# Shaping a nanobody against Rotaria Endonuclease V

Target, Endonuclease V from Rotaria (possibly a single domain): MASKKASNNKKKETCLNVEIKDFIEFGNQIDTNDLLPKWAQEQENMVPSIITDIDQIEQPIKYIAGLDISFVKESNKAVASMIIFDYETLNIVAKISIYCIIHTPYISGYLAFREAPVFMKIIDIQKEHCPHLVPQVILMDGNGVWHPRRAGIASHFGVLSGIPCFGVSKKVLNTDGITREKIEELLAEKAPEKDQYFEVNGDSGNILGIAYNVTGSVKSAVYISVGHKITLKTACDIFKSVTKYRNCEPIRQADLLSREIVAQLS

Starting nanobody: QVKLEESGGGLVQAGGSLRLSCAASGSTDSLYGMGWFRQAPGKEREFVADIYLYAGTTYYADSVKGRFTIYRDNYKNTVYLQMNSLKPEDTAVYYCNARDLVTGEEYWGQGTQVTVSS

Predicted complex (target, then binder):
């Protein structure tokens, strides 16, 4: 008996796994005393290049990705991961991980100088191993323009790579008059229920991003900020479409992969 | 190590044009940005223009926006600064800058003199 399956039955895609186990070194052990003024100046210089007022996303969106880095405790060793999704189905089509030694120090407000070089390398590896699975939007754990110099990791990486991207953070970055205490008060007033959200303006009048009540509890909200080559409205729409239950799946899956491998290295 | 070699400076009348070149050689595979700075006598070095080599994204100082254009050749080892509608206040030594993504190192050229006469 022949199957009566409809002609629109989708072919299941295989999930490509790429794991680069040879440790790749980033940065030098250099004196940071001279770095911070140069880093702040580079952040300020790139701000005019950050595009937030128009979507520059190749349509239709077929692939999106999440990026993450996890560190071995008290070590320079890390694992960076990229998870590529089919946007229509939300199936994972590729998992990419690289093993890293990262010498660049962590300094609050300058995360991008530590992490963006690693993410740029993982883009090179994606292009080499799965050139047909090009993500048209990247979701990043962290902030974009919600940042003291408006150049958080998602905006910094966006300018370097030219890839449309935005940030999703579970932590409030204090800037422009916004603190966690203030935003929790605003959430209780403006978005007290699950899936409510509002735009957050700083004291300067600059739009920082969106506070999104994912659970119905103001204590567990997430903070969406544009990136590069994407509007805040489009970023919010994509966030909604990829958030299952309580989790932004591209970021959650990237985090899970990198942390799983880090646990094995520990 | 990266070596930067500038060329194209000179004397030009106000309203004229010049094109500066910066050729990078050596270990250039992980350069992510190249750009131009300038320094007039008695002044601090100031930013002019930058290009991010991966995406081709460009950025300009307000004082040169609309008059200067930075671009790279197809091989990514040479960047150019096309300077149009030159003014006497553009007179300076112009320095090429390059930045390495992997090491975080910054490199500078020797500089090329641009003199704009009224």
């Amino acid at each position: 008996m022949a199957s009566k399956k409809a002609s629109n039955n989708k072919k299941k895609e295989t999930c490509l796994n790429v794991e680069i186990k040879d440790f790749i070194e980033f940065g030098n052990q250099i004196d940071t005393n001279d770095l911070l003024p140069k880093w702040a100046q580079e952040q300020e210089n790139m701000v005019p290049s950050i595009i937030t007022d128009i979507d520059q996303i190749e349509q239709p969106i077929k692939y999106i990705a999440g990026l993450d880095i996890s560190f071995v405790k008290e070590s320079n060793k890390a694992v960076a991961s990229m998870i590529i999704f089919d946007y229509e189905t939300l199936n994972i089509v590729a998992k990419i991980s690289i093993y890293c030694i990262i010498h660049t120090p962590y300094i609050s407000g300058y995360l991008a100088f530590r992490e963006a070089p690693v993410f740029m390398k993982i883009i090179d590896i994606q292009k080499e191993h799965c050139p047909h699975l090009v993500p048209q939007v990247i979701l990043m754990d962290g902030n974009g323009v919600w940042h003291p110099r408006r150049a958080g990791i998602a905006s910094h990486f966006g300018v370097l790579s030219g890839i449309p991207c935005f940030g999703v953070s579970k932590k409030v970055l204090n800037t422009d008059g916004i603190t966690r205490e203030k935003i929790e008060e605003l959430l209780a007033e403006k978005a007290p229920e699950k899936d409510q959200y509002f735009e957050v303006n700083g004291d300067s009048g600059n739009i920082l991003g969106i506070a999104y009540n994912v659970t119905g509890s103001v204590k567990s909200a997430v903070y969406i900020s544009v990136g590069h080559k994407i509007t805040l409205k489009t970023a919010c729409d994509i966030f909604k479409s990829v958030t299952k239950y309580r989790n932004c799946e591209p970021i959650r899956q990237a985090d899970l992969l990198s942390r799983e491998i880090v646990a094995q290295l520990s | 190590q990266v070596k930067l070699e500038e060329s194209g400076g000179g004397l030009v009348q106000a309203g004229g044009s010049l094109r500066l070149s910066c050729a990078a050689s050596g270990s250039t595979d992980s350069l992510y940005g190249m750009g131009w700075f300038r320094q007039a006598p008695g002044k601090e070095r100031e930013f002019v223009a930058d290009i991010y080599l991966y995406a081709g994204t460009t950025y300009y100082a307000d004082s040169v926006k609309g008059r200067f254009t930075i671009y790279r050749d197809n091989y990514k080892n040479t960047v150019y600064l096309q300077m149009n509608s030159l003014k006497p206040e553009d007179t300076a030594v112009y320095y090429c800058n390059a930045r390495d993504l992997v090491t975080g190192e910054e490199y500078w050229g020797q500089g090329t003199q641009v003199t704009v006469s009224s």

The site combines helical residues of the target (Lys38 to Ser49, Pro117 to Asp124, and Val159 to Ser161) with a strand and loop running from Ile24 to Ile30. It mixes hydrophobic and charged side chains, and the nanobody meets it with all three CDR loops. Numbering is sequential along each chain and follows no antibody scheme.

Every structure and binding effect described here is predicted by computer, and none has been measured. Each round changes the template, meaning the best design so far. All changes are in the nanobody.

## Round 1

Q: What does Tyr52Met + Thr103Arg do, in CDR2 and CDR3?

A: Predicted affinity falls sharply. In the template, Tyr52 lies against target Val159 and Leu160, and the backbone of Thr103 hydrogen-bonds to target Asn28. The variant has no reliable binding pose. Losing the aromatic ring may matter, but the two changes cannot be separated.

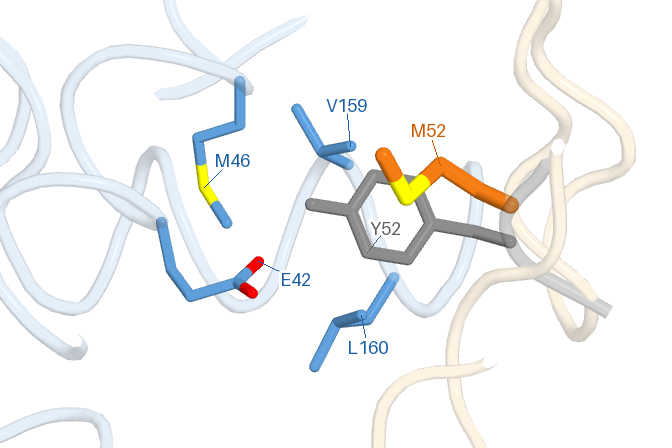
Tyr52Met near target Glu42, Met46, Val159 and Leu160, with the old side chain gray, the new one orange and target residues blue. Throughout, dashed lines are the polar contacts of just the one model drawn; some don't hold up in repeat predictions, and the text doesn't count them.

## Round 2

Q: How does Tyr52Arg + Ala55Thr fare in CDR2?

A: It scores far below the template, and its placement is uncertain. Arginine brings charge to the hydrophobic Val159 and Leu160 of the target, while threonine adds bulk where Ala55 rests on target Ser161. Either could be responsible.

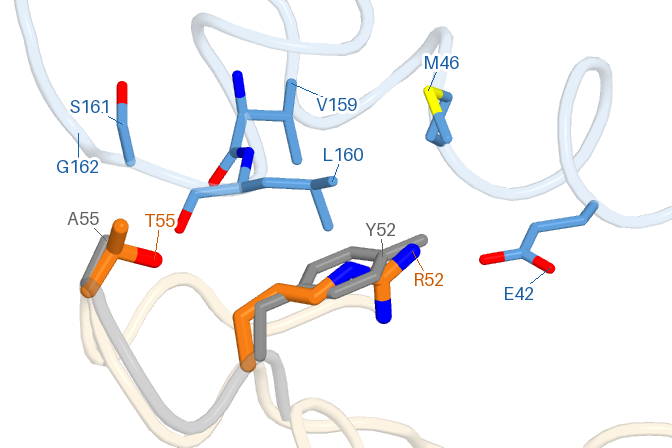
Tyr52Arg + Ala55Thr overlaid on the template's pose, near target Val159, Leu160 and Ser161.

## Round 3

Q: What happens with Leu101Phe in CDR3?

A: The variant underperforms in silico. Leu101 sits against target Pro117 and Met120. Phenylalanine keeps both contacts and also reaches target Lys121, so touching more residues is not enough. Leucine's smaller, branched shape may simply fit better.

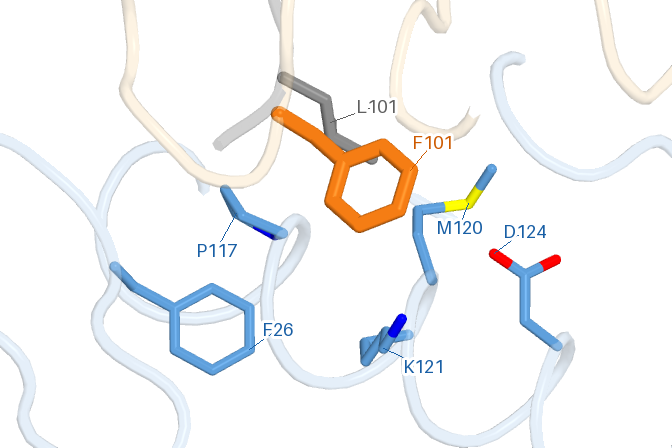
Leu101Phe with target Phe26, Pro117, Met120, Lys121 and Asp124.

## Round 4

Q: What about Leu101Pro?

A: This change is expected to reduce affinity greatly, and no dependable pose emerges. Proline has less reach toward target Pro117 and Met120 and restricts the backbone, which could distort CDR3.

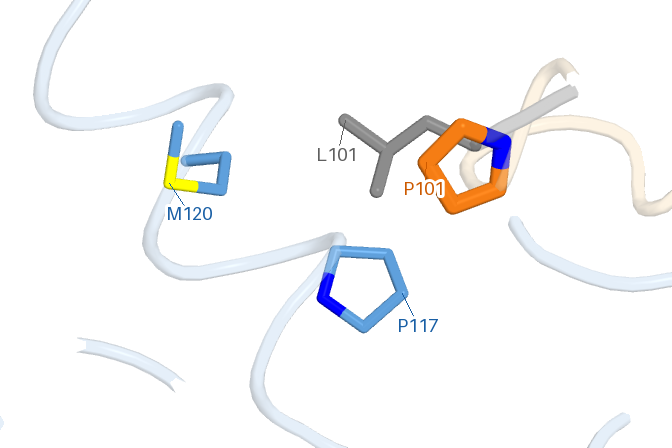
Leu101Pro beside target Pro117 and Met120.

## Round 5

Q: And Leu101Arg?

A: It scores far below the template, again without a trustworthy pose. Arginine puts a positive charge on a hydrophobic spot near target Lys121. Together, the substitutions at 101 suggest a need for a nonpolar side chain of leucine's size and shape.

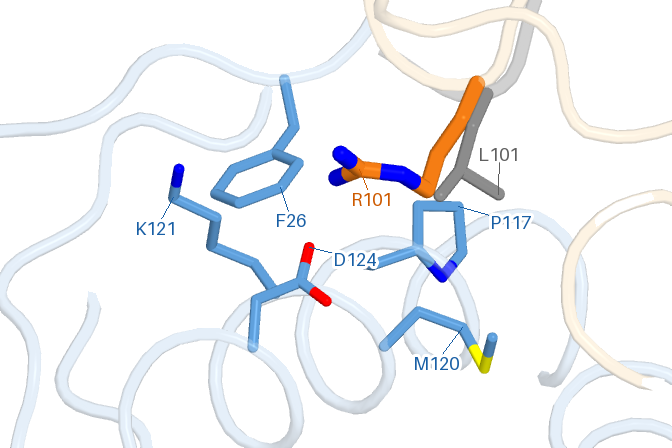
Leu101Arg overlaid on the template's pose, near target Pro117, Met120 and Lys121.

## Round 6

Q: What follows from Tyr32Phe + Tyr52Asn, in CDR1 and CDR2?

A: Predicted affinity falls steeply. Tyr32 hydrogen-bonds to target Glu42 and touches Leu160, and phenylalanine lacks the hydroxyl for that bond. Asparagine at 52 offers little hydrophobic surface to target Val159 and Leu160. With the pose unresolved, neither change can be singled out.

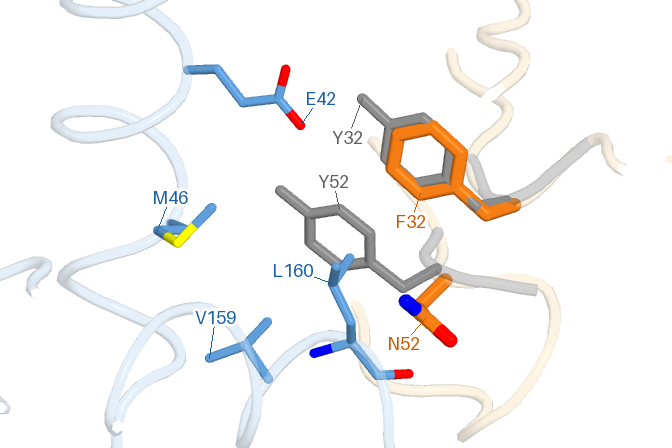
Tyr32Phe + Tyr52Asn overlaid on the template's pose, near target Glu42, Val159 and Leu160.

## Round 7

Q: What is the effect of Tyr54Met + Thr57Leu in CDR2?

A: The pair badly underperforms in silico and cannot be placed with confidence. In the template, Tyr54 touches target Met120 and Asp124 and hydrogen-bonds to the latter, while Thr57 bonds to the backbone of target Val159. Both replacements remove a hydroxyl, which may explain the loss.

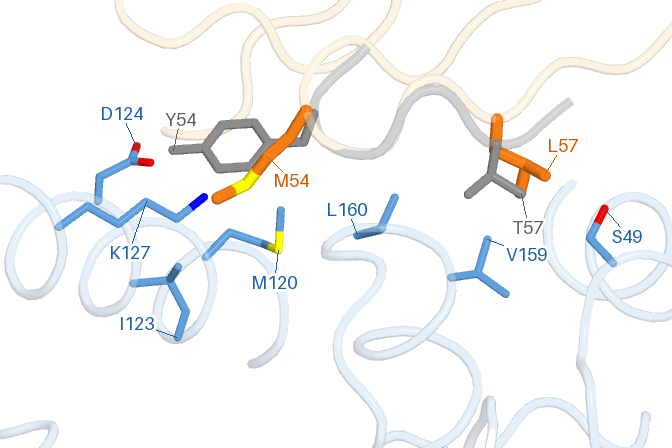
Tyr54Met + Thr57Leu near target Met120, Asp124 and Val159.

## Round 8

Q: How does Thr58His in CDR2 compare?

A: It scores above the template and is carried forward. Both residues hydrogen-bond to target Ser49 through their backbone, so the new side chain adds no direct contact. Nearby, Thr57 gains packing against target Val159, while Tyr54 loses its packing against target Asp124. The loop may settle differently, but the contacts do not clearly explain the gain.

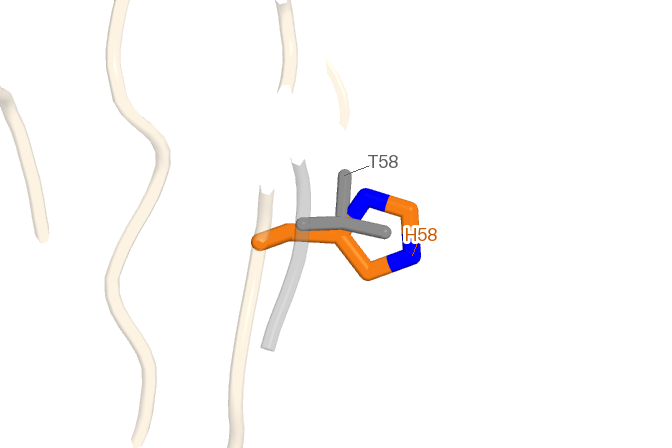
Thr58His, with no target residue close enough to be drawn.

## Round 9

Q: What does Tyr54Arg do in CDR2?

A: Predicted affinity holds about level, and the template stays. Tyr54 now touches target Met120 and Ser161 and hydrogen-bonds to Lys127. Arginine keeps the Met120 contact and trades the others for a salt bridge with target Asp124, apparently an even exchange.

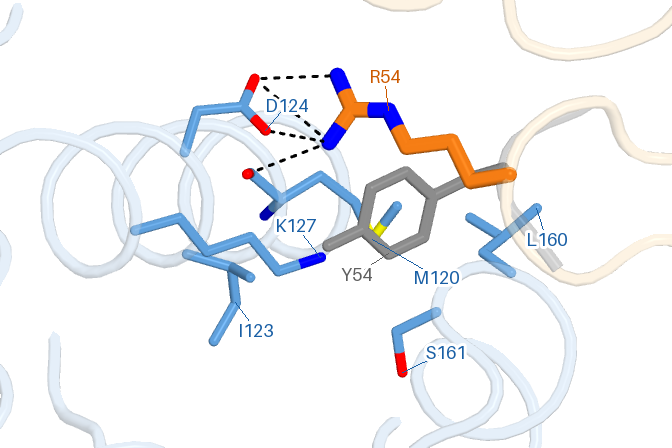
Tyr54Arg with target Met120, Asp124, Lys127 and Ser161.

## Round 10

Q: What comes of Tyr54Met + Thr57Ser?

A: The pair is expected to reduce affinity severely, and no reliable pose is found. Methionine cannot replace tyrosine's hydrogen bond to target Lys127. Serine keeps a hydroxyl but lacks the methyl group with which Thr57 may pack against target Val159. Tyr54Met is shared with round 7, making it a suspect, though it is not tested alone.

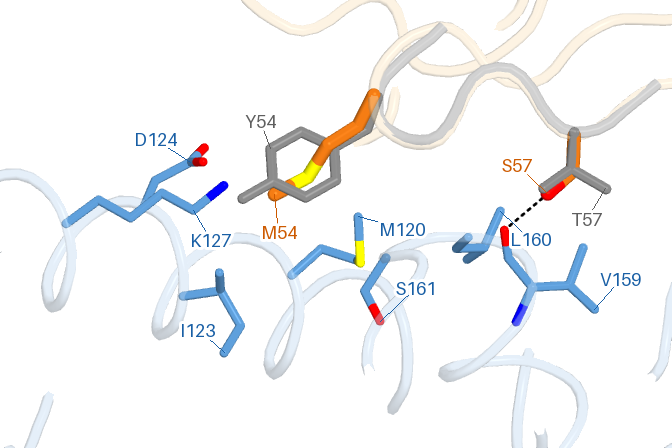
Tyr54Met + Thr57Ser near target Met120, Lys127 and Val159.

## Round 11

Q: How does Tyr54His + Thr103Val fare, in CDR2 and CDR3?

A: It scores below the template. Histidine retains the contact with target Met120 and the bond to Lys127 but loses Ser161. At 103, threonine and valine alike only graze target Gly27 and Asn28. The smaller ring at 54 is a plausible cause, but the pairing leaves this open.

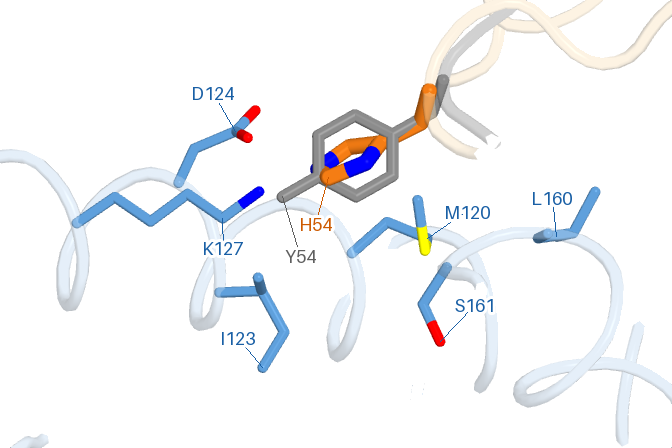
Tyr54His with target Met120, Lys127 and Ser161.

## Round 12

Q: What happens with Tyr54Thr?

A: Predicted affinity falls. Threonine still touches target Met120 but loses Ser161 and the bond to Lys127. A new contact between binder Val102 and target Phe26 does not compensate. Position 54 seems to need both reach and a polar tip.

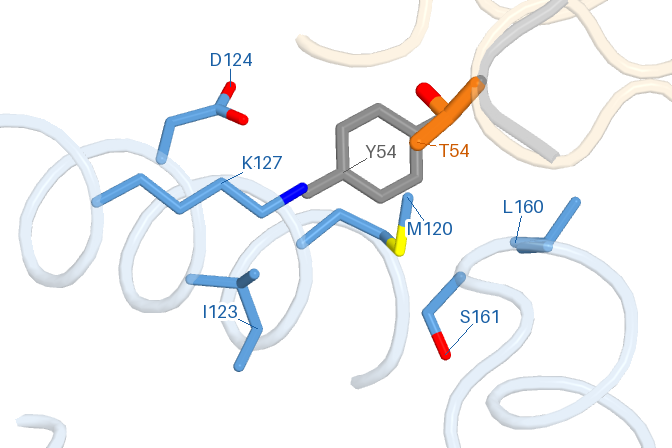
Tyr54Thr with target Met120, Lys127 and Ser161.

## Round 13

Q: What about Tyr52Leu in CDR2?

A: The variant scores far below the template and has no convincing pose. In this template, Tyr52 hydrogen-bonds to target Glu42 and lies against Met46, Val159 and Leu160. This single change suggests that hydrophobicity alone cannot replace the ring and hydroxyl, consistent with every other variant at 52.

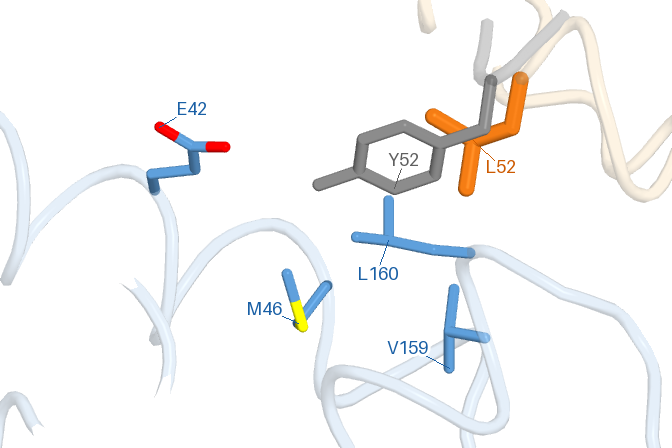
Tyr52Leu with target Glu42, Met46, Val159 and Leu160.

## Round 14

Q: What is the effect of Ser30Asp + Gly104Leu, in CDR1 and CDR3?

A: The pair outperforms the template in silico and replaces it. Neither original residue has a stable target contact. Asp30 forms a salt bridge with target Lys121, although it also approaches the like charge of target Asp124. Leu104 packs against target Ile30, and binder Val102 gains contact with target Phe26. Both changes plausibly extend the interface, so neither takes sole credit.

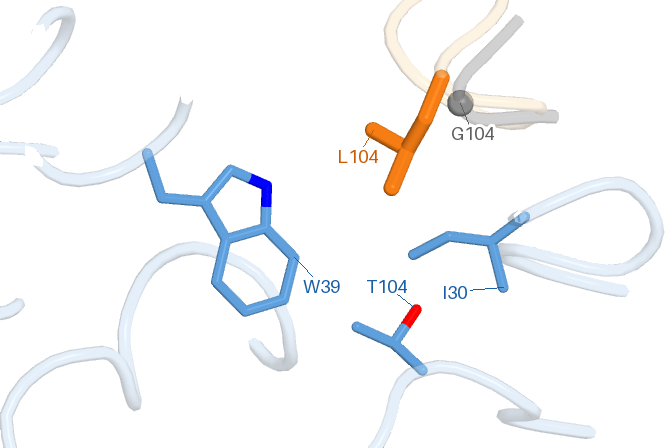
Gly104Leu with target Ile30, Trp39 and Thr104.

## Round 15

Q: How does Glu105Asp in CDR3 compare?

A: It is expected to reduce affinity. Glu105 brushes target Gln29, while the shorter aspartate makes no lasting contact. Binder Leu104 loses target Ile30, and Tyr52 loses target Met46. Tyr54 gains contacts with target Ile123 and Lys127, apparently too little to offset this. Shortening a peripheral side chain may shift the wider interface.

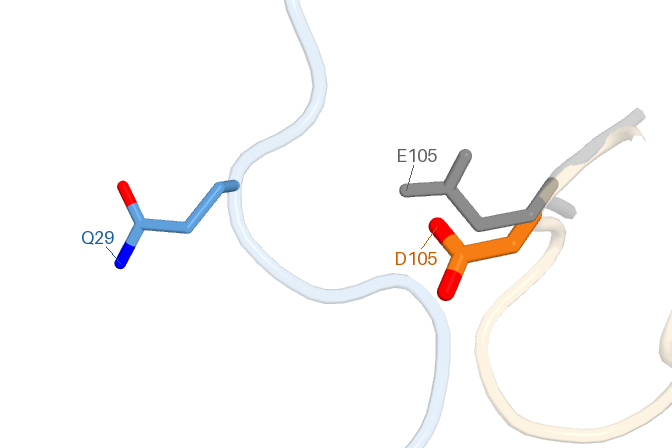
Glu105Asp beside target Gln29.

## Round 16

Q: What does Tyr54Arg do on the current template?

A: Predicted affinity rises, and the change is kept. Here Tyr54 touches target Met120 and Asp124 and hydrogen-bonds to the latter. Arginine retains Met120 and makes a salt bridge with Asp124. Binder Thr103 also gains packing and a backbone-to-backbone hydrogen bond with target Gln29.

The same change is neutral in round 9, before Ser30Asp + Gly104Leu. Arginine may now ease repulsion between binder Asp30 and target Asp124, though this is an inference.

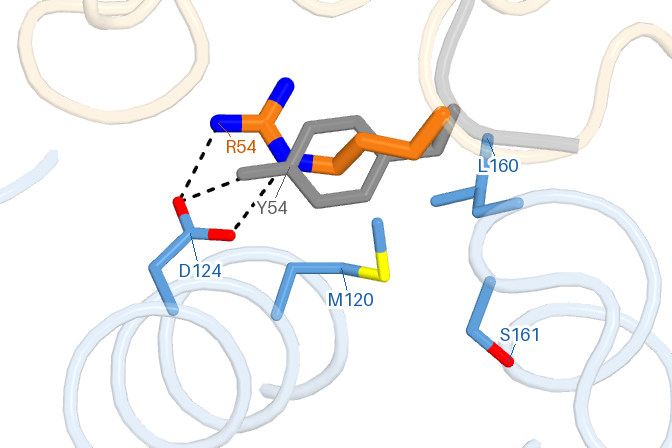
Tyr54Arg with target Met120, Asp124, Leu160 and Ser161.

## The resulting design

The best design carries Ser30Asp + Tyr54Arg + Thr58His + Gly104Leu. It scores far above the starting nanobody, and its interface is predicted with confidence.

Final nanobody: QVKLEESGGGLVQAGGSLRLSCAASGSTDDLYGMGWFRQAPGKEREFVADIYLRAGTHYYADSVKGRFTIYRDNYKNTVYLQMNSLKPEDTAVYYCNARDLVTLEEYWGQGTQVTVSS

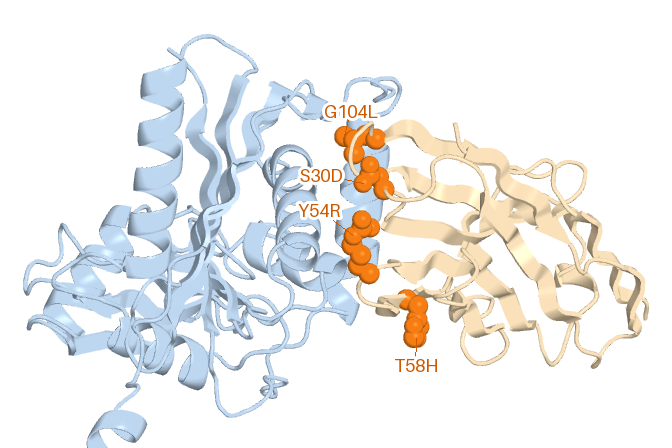
The whole final complex, with the target pale blue, the binder pale orange and side chains that differ from the start as orange spheres.

## What this target wants

The predictions favor a closely fitted hydrophobic center. Keep binder Tyr52 against target Val159 and Leu160, with its hydroxyl toward Glu42, and binder Leu101 against target Pro117 and Met120. Tyr32, Ala55 and Thr57 also meet the target's Val159 to Ser161 stretch, though their individual importance is untested.

Around that center, they favor complementary charges: binder Arg54 with target Asp124, in a design that also has binder Asp30 facing target Lys121 and Leu104 on target Ile30. Binder Glu106 keeps its salt bridge with target Lys38. In CDR3, Val102 and Thr103 bond to the target backbone at Gly27 and Gln29, and glutamate's length is preferred at 105. Histidine is favored at 58, for reasons that remain unclear.

The predictions argue against losing the tyrosine at 52, putting an aromatic ring, proline or positive charge at 101, or using a short side chain at 54. They also show that a change that is neutral on one template can help on another.